The target is proteinase inhibitor I36 SMPI, from Streptomycetaceae.

Target sequence: MRTTTPATMLTAATLAAATVLLPTAAPAAGAAAVPRGTCGPGELCLWGKPDYRGARQTHELFRVEIQNCVPLPPGTDAQSLVNRLGRPVTTYQSDECEETGEFETYPGDGTWIPQSPHRVRAFKVWER

Starting nanobody, numbered sequentially along the chain: QVQLVESGGGLVQAGGSLRLSCAASGRTDGIYTMGWFRQAPGKERDIVAAIMGSDGSTYYADSVKGRFTISRDNAKNTVYLQMNSLKPEDTAVYYCNAFFRYSGGKRMETSWGQGTQVTVSS

Backbone model:
Amino acid sequence: MRTTTPATMLTAATLAAATVLLPTAAPAAGAAAVPRGTCGPGELCLWGKPDYRGARQTHELFRVEIQNCVPLPPGTDAQSLVNRLGRPVTTYQSDECEETGEFETYPGDGTWIPQSPHRVRAFKVWER
Amino acid sequence: QVQLVESGGGLVQAGGSLRLSCAASGRTDGIYTMGWFRQAPGKERDIVAAIMGSDGSTYYADSVKGRFTISRDNAKNTVYLQMNSLKPEDTAVYYCNAFFRYSGGKRMETSWGQGTQVTVSS
Repeated sequence: MRTTTPATMLTAATLAAATVLLPTAAPAAGAAAVPRGTCGPGELCLWGKPDYRGARQTHELFRVEIQNCVPLPPGTDAQSLVNRLGRPVTTYQSDECEETGEFETYPGDGTWIPQSPHRVRAFKVWER
Repeated sequence: QVQLVESGGGLVQAGGSLRLSCAASGRTDGIYTMGWFRQAPGKERDIVAAIMGSDGSTYYADSVKGRFTISRDNAKNTVYLQMNSLKPEDTAVYYCNAFFRYSGGKRMETSWGQGTQVTVSS
């Protein structure tokens, strides 16, 4: 009246084999990759790393208030940019567009900056 | 002001090489970036390569990496684009560009060359 062991053994065997599950994660499908540094007309494009790498964010001219501070989403910054807004843009290290930190103003007629001189936390778009 | 003068374009067979030059003159001490852009017919102007004035680090578009080399001769304020293993897809007008800021200035400015044609035939 003591051999309750049988119930336990089954488990292991079979399932161990299943554990090796399987399937290696497929590599991320190579959907047609968007070329690095792509930025459409009327857009300001920012990337989290230099050389247009990392998380990309895009800001369209018609969605930003001219001459007002536009902070990047909390917890994000940028280290490379393309300005195709058709307007000058100032980028700021300050997330409040304070000029006590680093800032730089780029022309509106097409700016490609592979390495920003500071981490960008906010920007302003100027009329001219 | 920074003036840019390009040279070195021309017609070349696929697989061949060309070297573009861009001489900068004027107030060159404020140059932040010099680089090369290209525009093929019916396409938008795209960056090809750039070199940073601060530390000489370089950027290359994916389509040219490993085939093109940008370099700078500081004594001549000249930037070069060595283009090897040329393909018909490299056919475009190539423009030199500089971003610069004068001491005391608040805004970067840009200057463009007039462009030089590169044609790669098959």

Every structure and binding outcome here comes from prediction, and none has been measured.

Up, down, or flat: predicted binding after the binder swaps Y59D, in CDR2, and F99S, in CDR3?

Far down. In the starting design, Y59 rests against the target's D51, Y52 and P114, while F99 lies on its P107, T111 and I113. The variant cannot be placed reliably on the target, so its contacts are unknown. Both swaps remove an aromatic ring, and D59 would also bring a negative charge near the target's D51. Either could explain the loss. The starting design remains the template, the best design so far and the basis for the next variant.

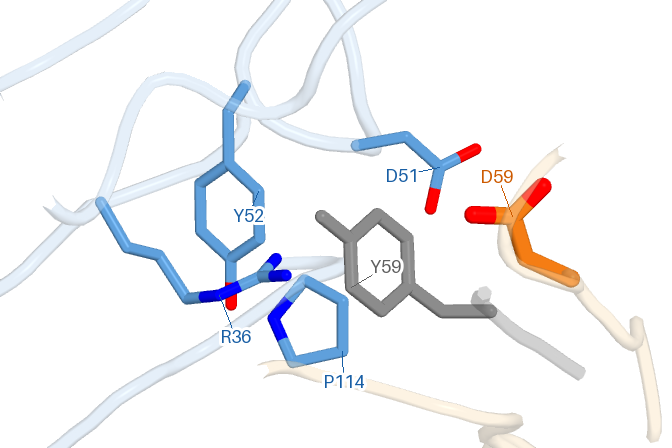
Y59D beside target residues R36, D51, Y52 and P114, with the old side chain gray, the new one orange and the target's residues blue. Only one of the repeated predictions is pictured each time, with dashes for its possible hydrogen bonds; the description keeps to bonds found in a majority of the models.

Should I expect R101G, in the binder's CDR3, to boost binding?

No, expect a steep decline. R101 lies against the target's E104 and forms a salt bridge with it. Glycine has no side chain to do either job, and the variant finds no convincing fit on the target. The charge pair is probably an important anchor, although glycine may also loosen the loop. The template is unchanged.

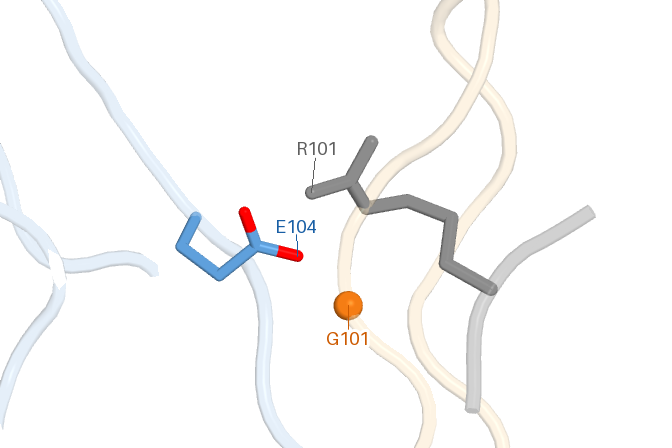
R101G near the target's E104, with the variant laid onto the earlier design's pose.

Is Y59H, in the binder's CDR2, harmful or helpful to the complex with the target?

Helpful, by prediction. Histidine keeps the tyrosine's packing against the target's D51 and P114, gives up its contact with Y52, and adds hydrogen bonds to D51 and Q115. The binder's framework residue I47 also gains contact with the target's G37 and Y52. A smaller ring with hydrogen-bonding nitrogens seems to suit this partly polar patch. This variant becomes the template.

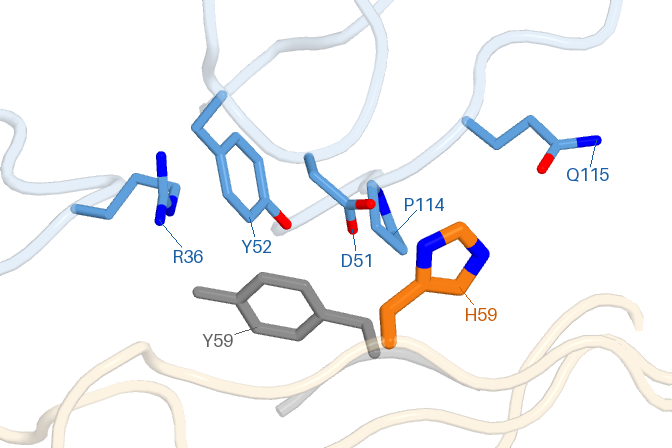
Y59H among target residues R36, D51, Y52, P114 and Q115.

Might the variant with F99I and K106R, both in CDR3, be expected to bind the target more poorly?

No; it should bind better. In the template, F99 touches the target's T111, W112 and I113, whereas the smaller, still hydrophobic I99 rests on I113. K106 only grazes the target's T105, but R106 forms a salt bridge with E102, lies against F103 and hydrogen-bonds to its backbone, and pairs backbone to backbone with T105. Elsewhere, the binder's T33 meets the target's P114, and the backbone of the binder's R107 bonds to the target's E104. The swaps arrive together, so neither can take the credit alone. Both enter the template.

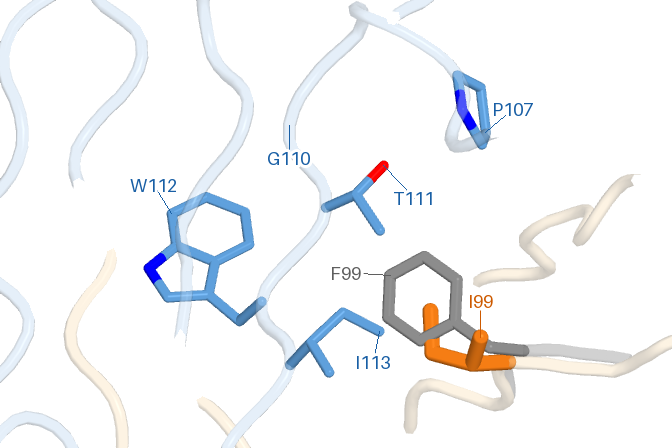
F99I with target residues P107, G110, T111, W112 and I113.

Could you help me understand the effect of Y32N, in CDR1, on how well the binder recognises the target?

Recognition is predicted to suffer. Y32 hydrogen-bonds to the backbone of the target's Q115 and leans on P117, while the shorter asparagine merely brushes the target's I113. The tyrosine probably supplies both the reach for that bond and a flat face for the proline. Some contacts appear elsewhere, but the binder's R106 loses its bonds to the target's E102 and F103, and the binder's Y60 loses its backbone bond to the target's R36. The template keeps Y32.

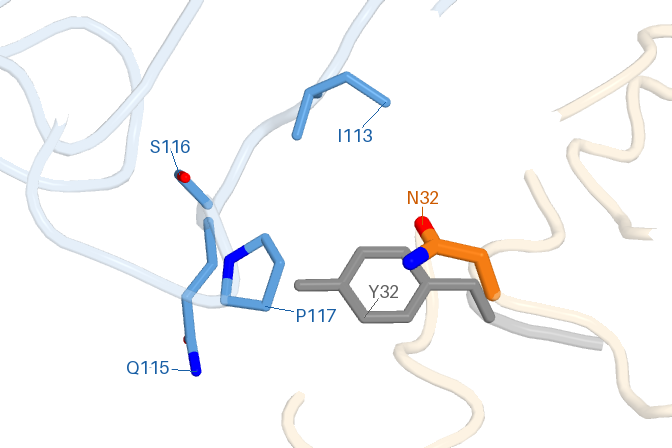
Y32N beside target residues I113, Q115, S116 and P117.

Up, down, or flat: predicted binding after T33K in CDR1 and T110G in CDR3?

Down. The binder's T33 sits against the target's P114, and K33 trades that contact for a hydrogen bond to the backbone of the target's W112. T110 only skims the target's P107, D109 and G110, and glycine in its place skims P107. The binder's R106 also loses its bonds to the target's E102, F103 and T105, despite some gains around I113 to Q115. A long, charged side chain may fit poorly beside P114, or glycine may slacken CDR3; this variant cannot tell the two apart. Neither swap is kept.

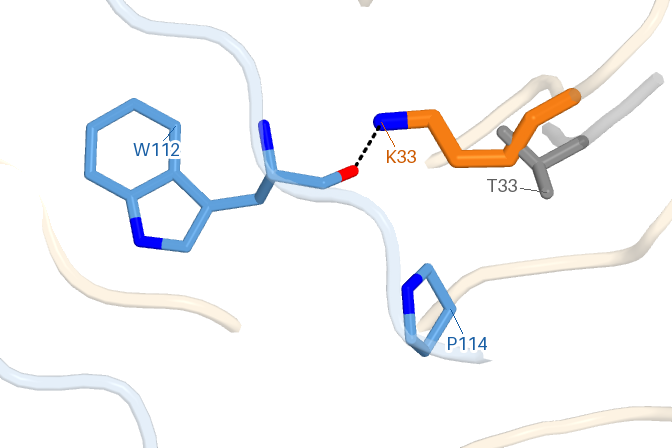
T33K next to the target's W112 and P114.

Should I expect R107S and T110N, both in the binder's CDR3, to boost binding?

No, expect little change. S107 loses the arginine's packing against the target's T105 but keeps the hydrogen bond to E104, which comes from the binder's backbone and so needs no long side chain. N110 replaces the threonine's glancing contacts with hydrogen bonds to the target's D109 and the backbone of its G110. The loss and the gain may cancel, or both may matter little. The template stays as it is.

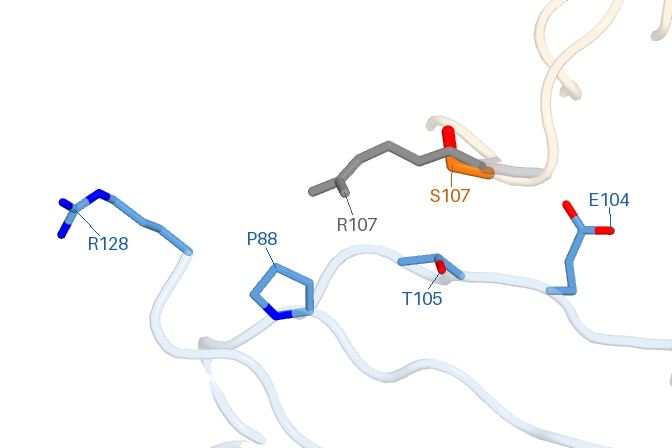
R107S with target residues P88, E104, T105 and R128.

Is M52L in CDR2, together with T110P in CDR3, harmful or helpful to the complex?

Very harmful, according to the prediction. The contacts do not explain it: L52 lies against the target's Q115 as methionine does, and P110 settles against the target's P107, which threonine hardly reaches. Proline restricts the backbone and removes its amide hydrogen, which could strain CDR3, but the branched leucine cannot be ruled out as a cause. Both swaps are dropped.

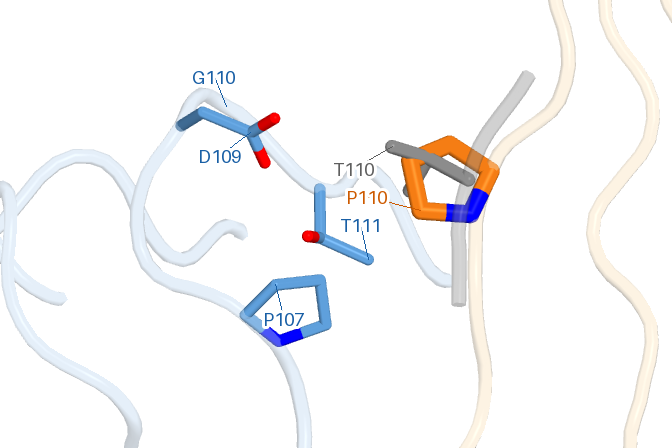
T110P beside target residues P107, D109, G110 and T111.

Might the variant with I99W and R107I, both in CDR3, be expected to bind the target more poorly?

Yes, much poorer binding is expected. In the template, I99 rests on the target's I113, while R107 lies along the target's T105 and bonds through its own backbone to E104. The variant has no dependable placement from which to read new contacts. Tryptophan may be too bulky at position 99, where both phenylalanine and isoleucine fit, though the branched, nonpolar I107 could contribute. The template is unchanged.

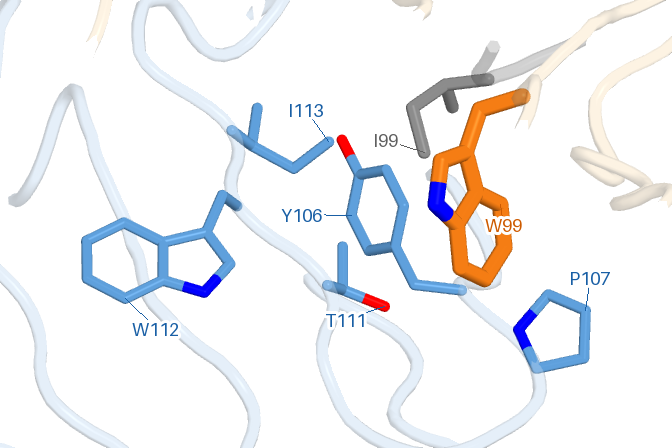
I99W among target residues Y106, P107, T111, W112 and I113.

How do H59Y in CDR2 and M108A in CDR3 affect the binder's recognition of the target?

Predicted recognition suffers badly. Y59 again lies against the target's D51, Y52 and P114, without the histidine's hydrogen bond to D51. The binder's I47 loses the target's G37 and Y52, and its T33 loses P114. Like methionine, A108 touches the target's E104 and Y106 and pairs with the backbone of T105, and it adds a backbone bond to E104. Reversing the favorable Y59H swap probably accounts for some of the decline. Alanine also offers much less surface to bury, but its share is unknown. Neither swap is carried forward.

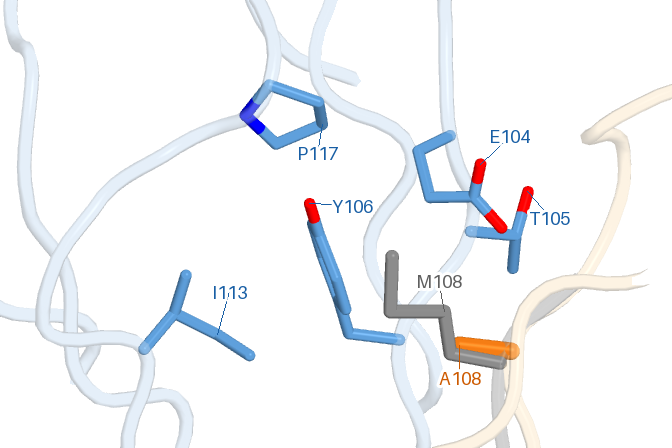
M108A with target residues E104, T105, Y106, I113 and P117.

Up, down, or flat: predicted binding after R106Y, in the binder's CDR3?

Flat. The new tyrosine still lies against the target's F103 and pairs backbone to backbone with T105. It gives up the arginine's salt bridge with E102 and hydrogen bond to the F103 backbone. Those polar contacts therefore look dispensable, at least when an aromatic ring takes over the packing. The template retains R106.

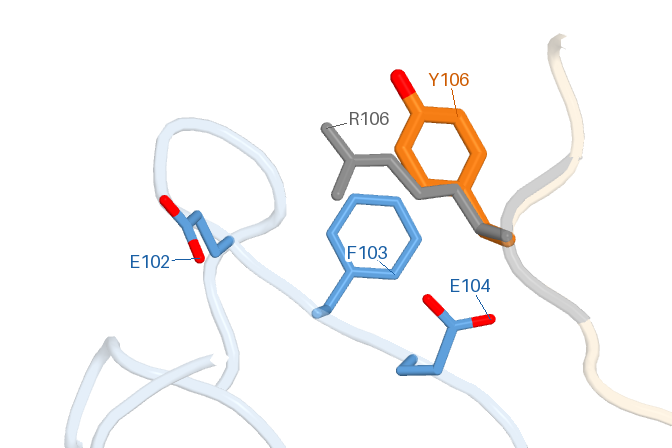
R106Y beside target residues E102, F103 and E104.

Should I expect I99T and R106S, both in CDR3, to boost binding?

No, expect about the same binding. T99, branched like isoleucine, keeps the contact with the target's I113. S106 sheds the arginine's contacts with the target's E102, F103 and T105 and only grazes E104, and the binder's R107 loses its backbone bond to E104. Meanwhile, the binder's Y32, M52 and S57 gain contacts with the target's I113, P114 and Q115, respectively. These may compensate, or position 106 may simply contribute less than its contacts suggest. The template does not change.

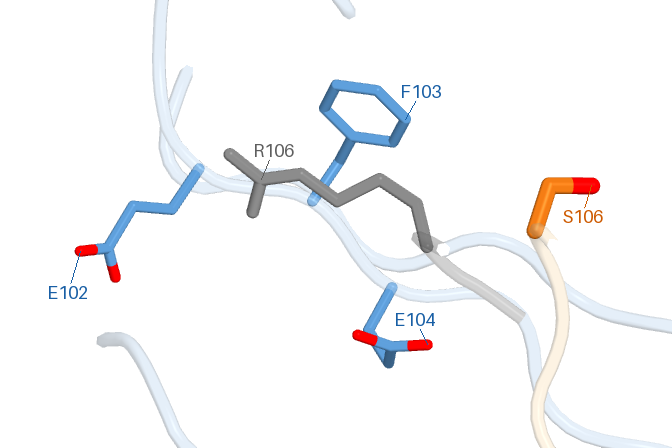
R106S beside target residues E102, F103 and E104.

Is the CDR3 pair R101S and T110P harmful or helpful to the complex with the target?

Harmful, by a wide predicted margin. S101 scarcely reaches the target's E104, so the arginine's salt bridge and packing are gone, while P110 again presses on the target's P107, which threonine only skims. Farther off, the binder's T33, I47 and Y60 lose contacts with the target's P114, G37 and R36, respectively. The result fits a need for positive charge at 101, a cost of proline at 110, or both. Neither swap is kept.

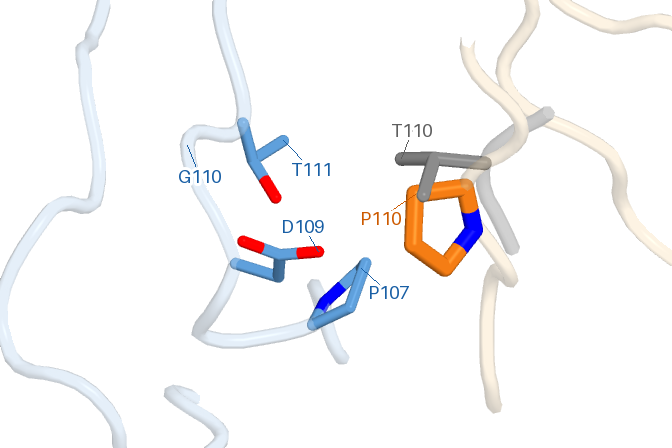
T110P with target residues P107, D109, G110 and T111.

Might the variant with R107H, in CDR3, be expected to bind the target more poorly?

No; binding should be similar. Histidine keeps both the arginine's packing against the target's T105 and its backbone hydrogen bond to E104. Since histidine is mostly uncharged at neutral pH, a positive charge seems unnecessary at this position. The template keeps R107.

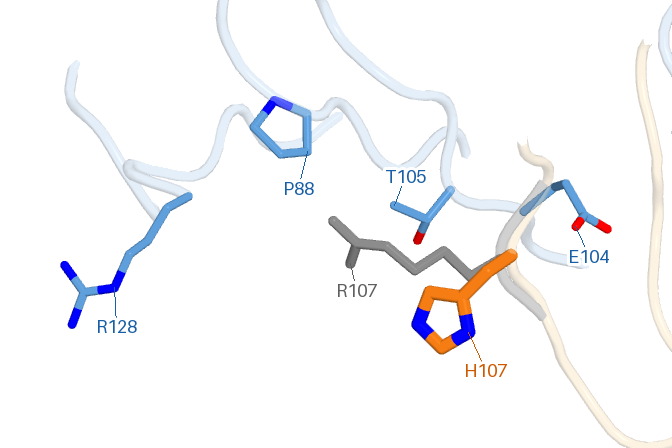
R107H near target residues P88, E104, T105 and R128.

Could you help me understand the effect of T33V in CDR1 and R101K in CDR3 on recognition of the target?

Recognition is predicted to improve. V33 sits against the target's P114 as threonine does, with a methyl group in place of the hydroxyl, which may better suit the nonpolar proline ring. K101 preserves the arginine's packing and salt bridge with the target's E104. Elsewhere, the binder's S57 bonds to the target's Q115, its I99 reaches T111, and its R107 bonds to the backbone of R128, while its R106 lets go of the target's E102 and F103. The gain cannot be assigned to either swap alone, and both enter the template.

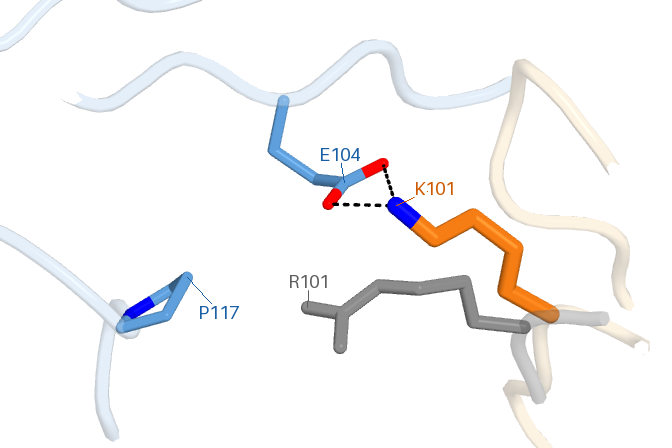
R101K beside the target's E104 and P117.

The best design overall carries T33V, Y59H, F99I, R101K and K106R, and is predicted to bind far better than the starting nanobody, with a confidently modelled interface.

Final sequence: QVQLVESGGGLVQAGGSLRLSCAASGRTDGIYVMGWFRQAPGKERDIVAAIMGSDGSTHYADSVKGRFTISRDNAKNTVYLQMNSLKPEDTAVYYCNAIFKYSGGRRMETSWGQGTQVTVSS

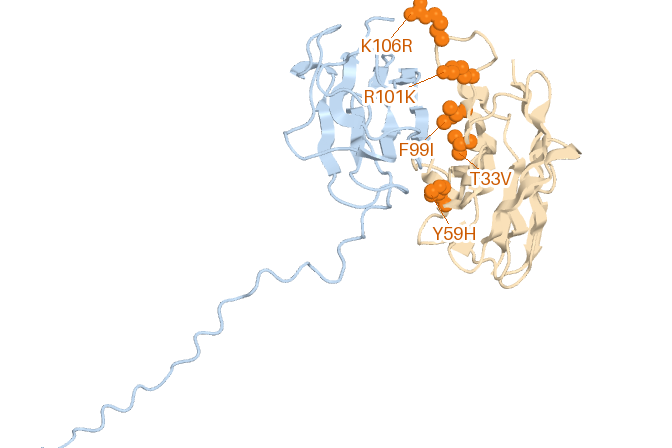
The whole final complex, with the target pale blue, the binder pale orange and the side chains that differ from the start as orange spheres.

What, then, does this target want from a binder?

In CDR3, the predictions favor a positive side chain at 101, lysine or arginine, to pair with the target's E104. They favor a moderately sized residue such as isoleucine at 99, against the target's T111 and I113. The best design also keeps M108, which lies against the target's E104 and Y106 and pairs with the backbone of its T105. Binder positions 106 and 107 are more forgiving: tyrosine at 106 or histidine at 107 makes little difference, and serine is tolerated at either in the pairs tried.

In CDR1 and CDR2, the predictions favor tyrosine at 32 for the target's Q115 and P117, a compact residue such as valine at 33 against P114, and histidine over tyrosine at 59, where it can hydrogen-bond to D51. The binder's M52 and S57 also meet the target's Q115. The framework takes part too, though no swap tests it: the binder's F37, I47 and W112 gather on the target's W112, while its E44 and D62 form salt bridges with the target's R84 and R36, respectively.

The predictions argue against stripping the charged side chain from binder position 101 or shortening Y32 to asparagine. Proline at 110 is suspect, since both variants containing it fare much worse. Aspartate at 59, serine or tryptophan at 99, lysine at 33 and alanine at 108 also call for caution, though each, like that proline, is seen only alongside another swap.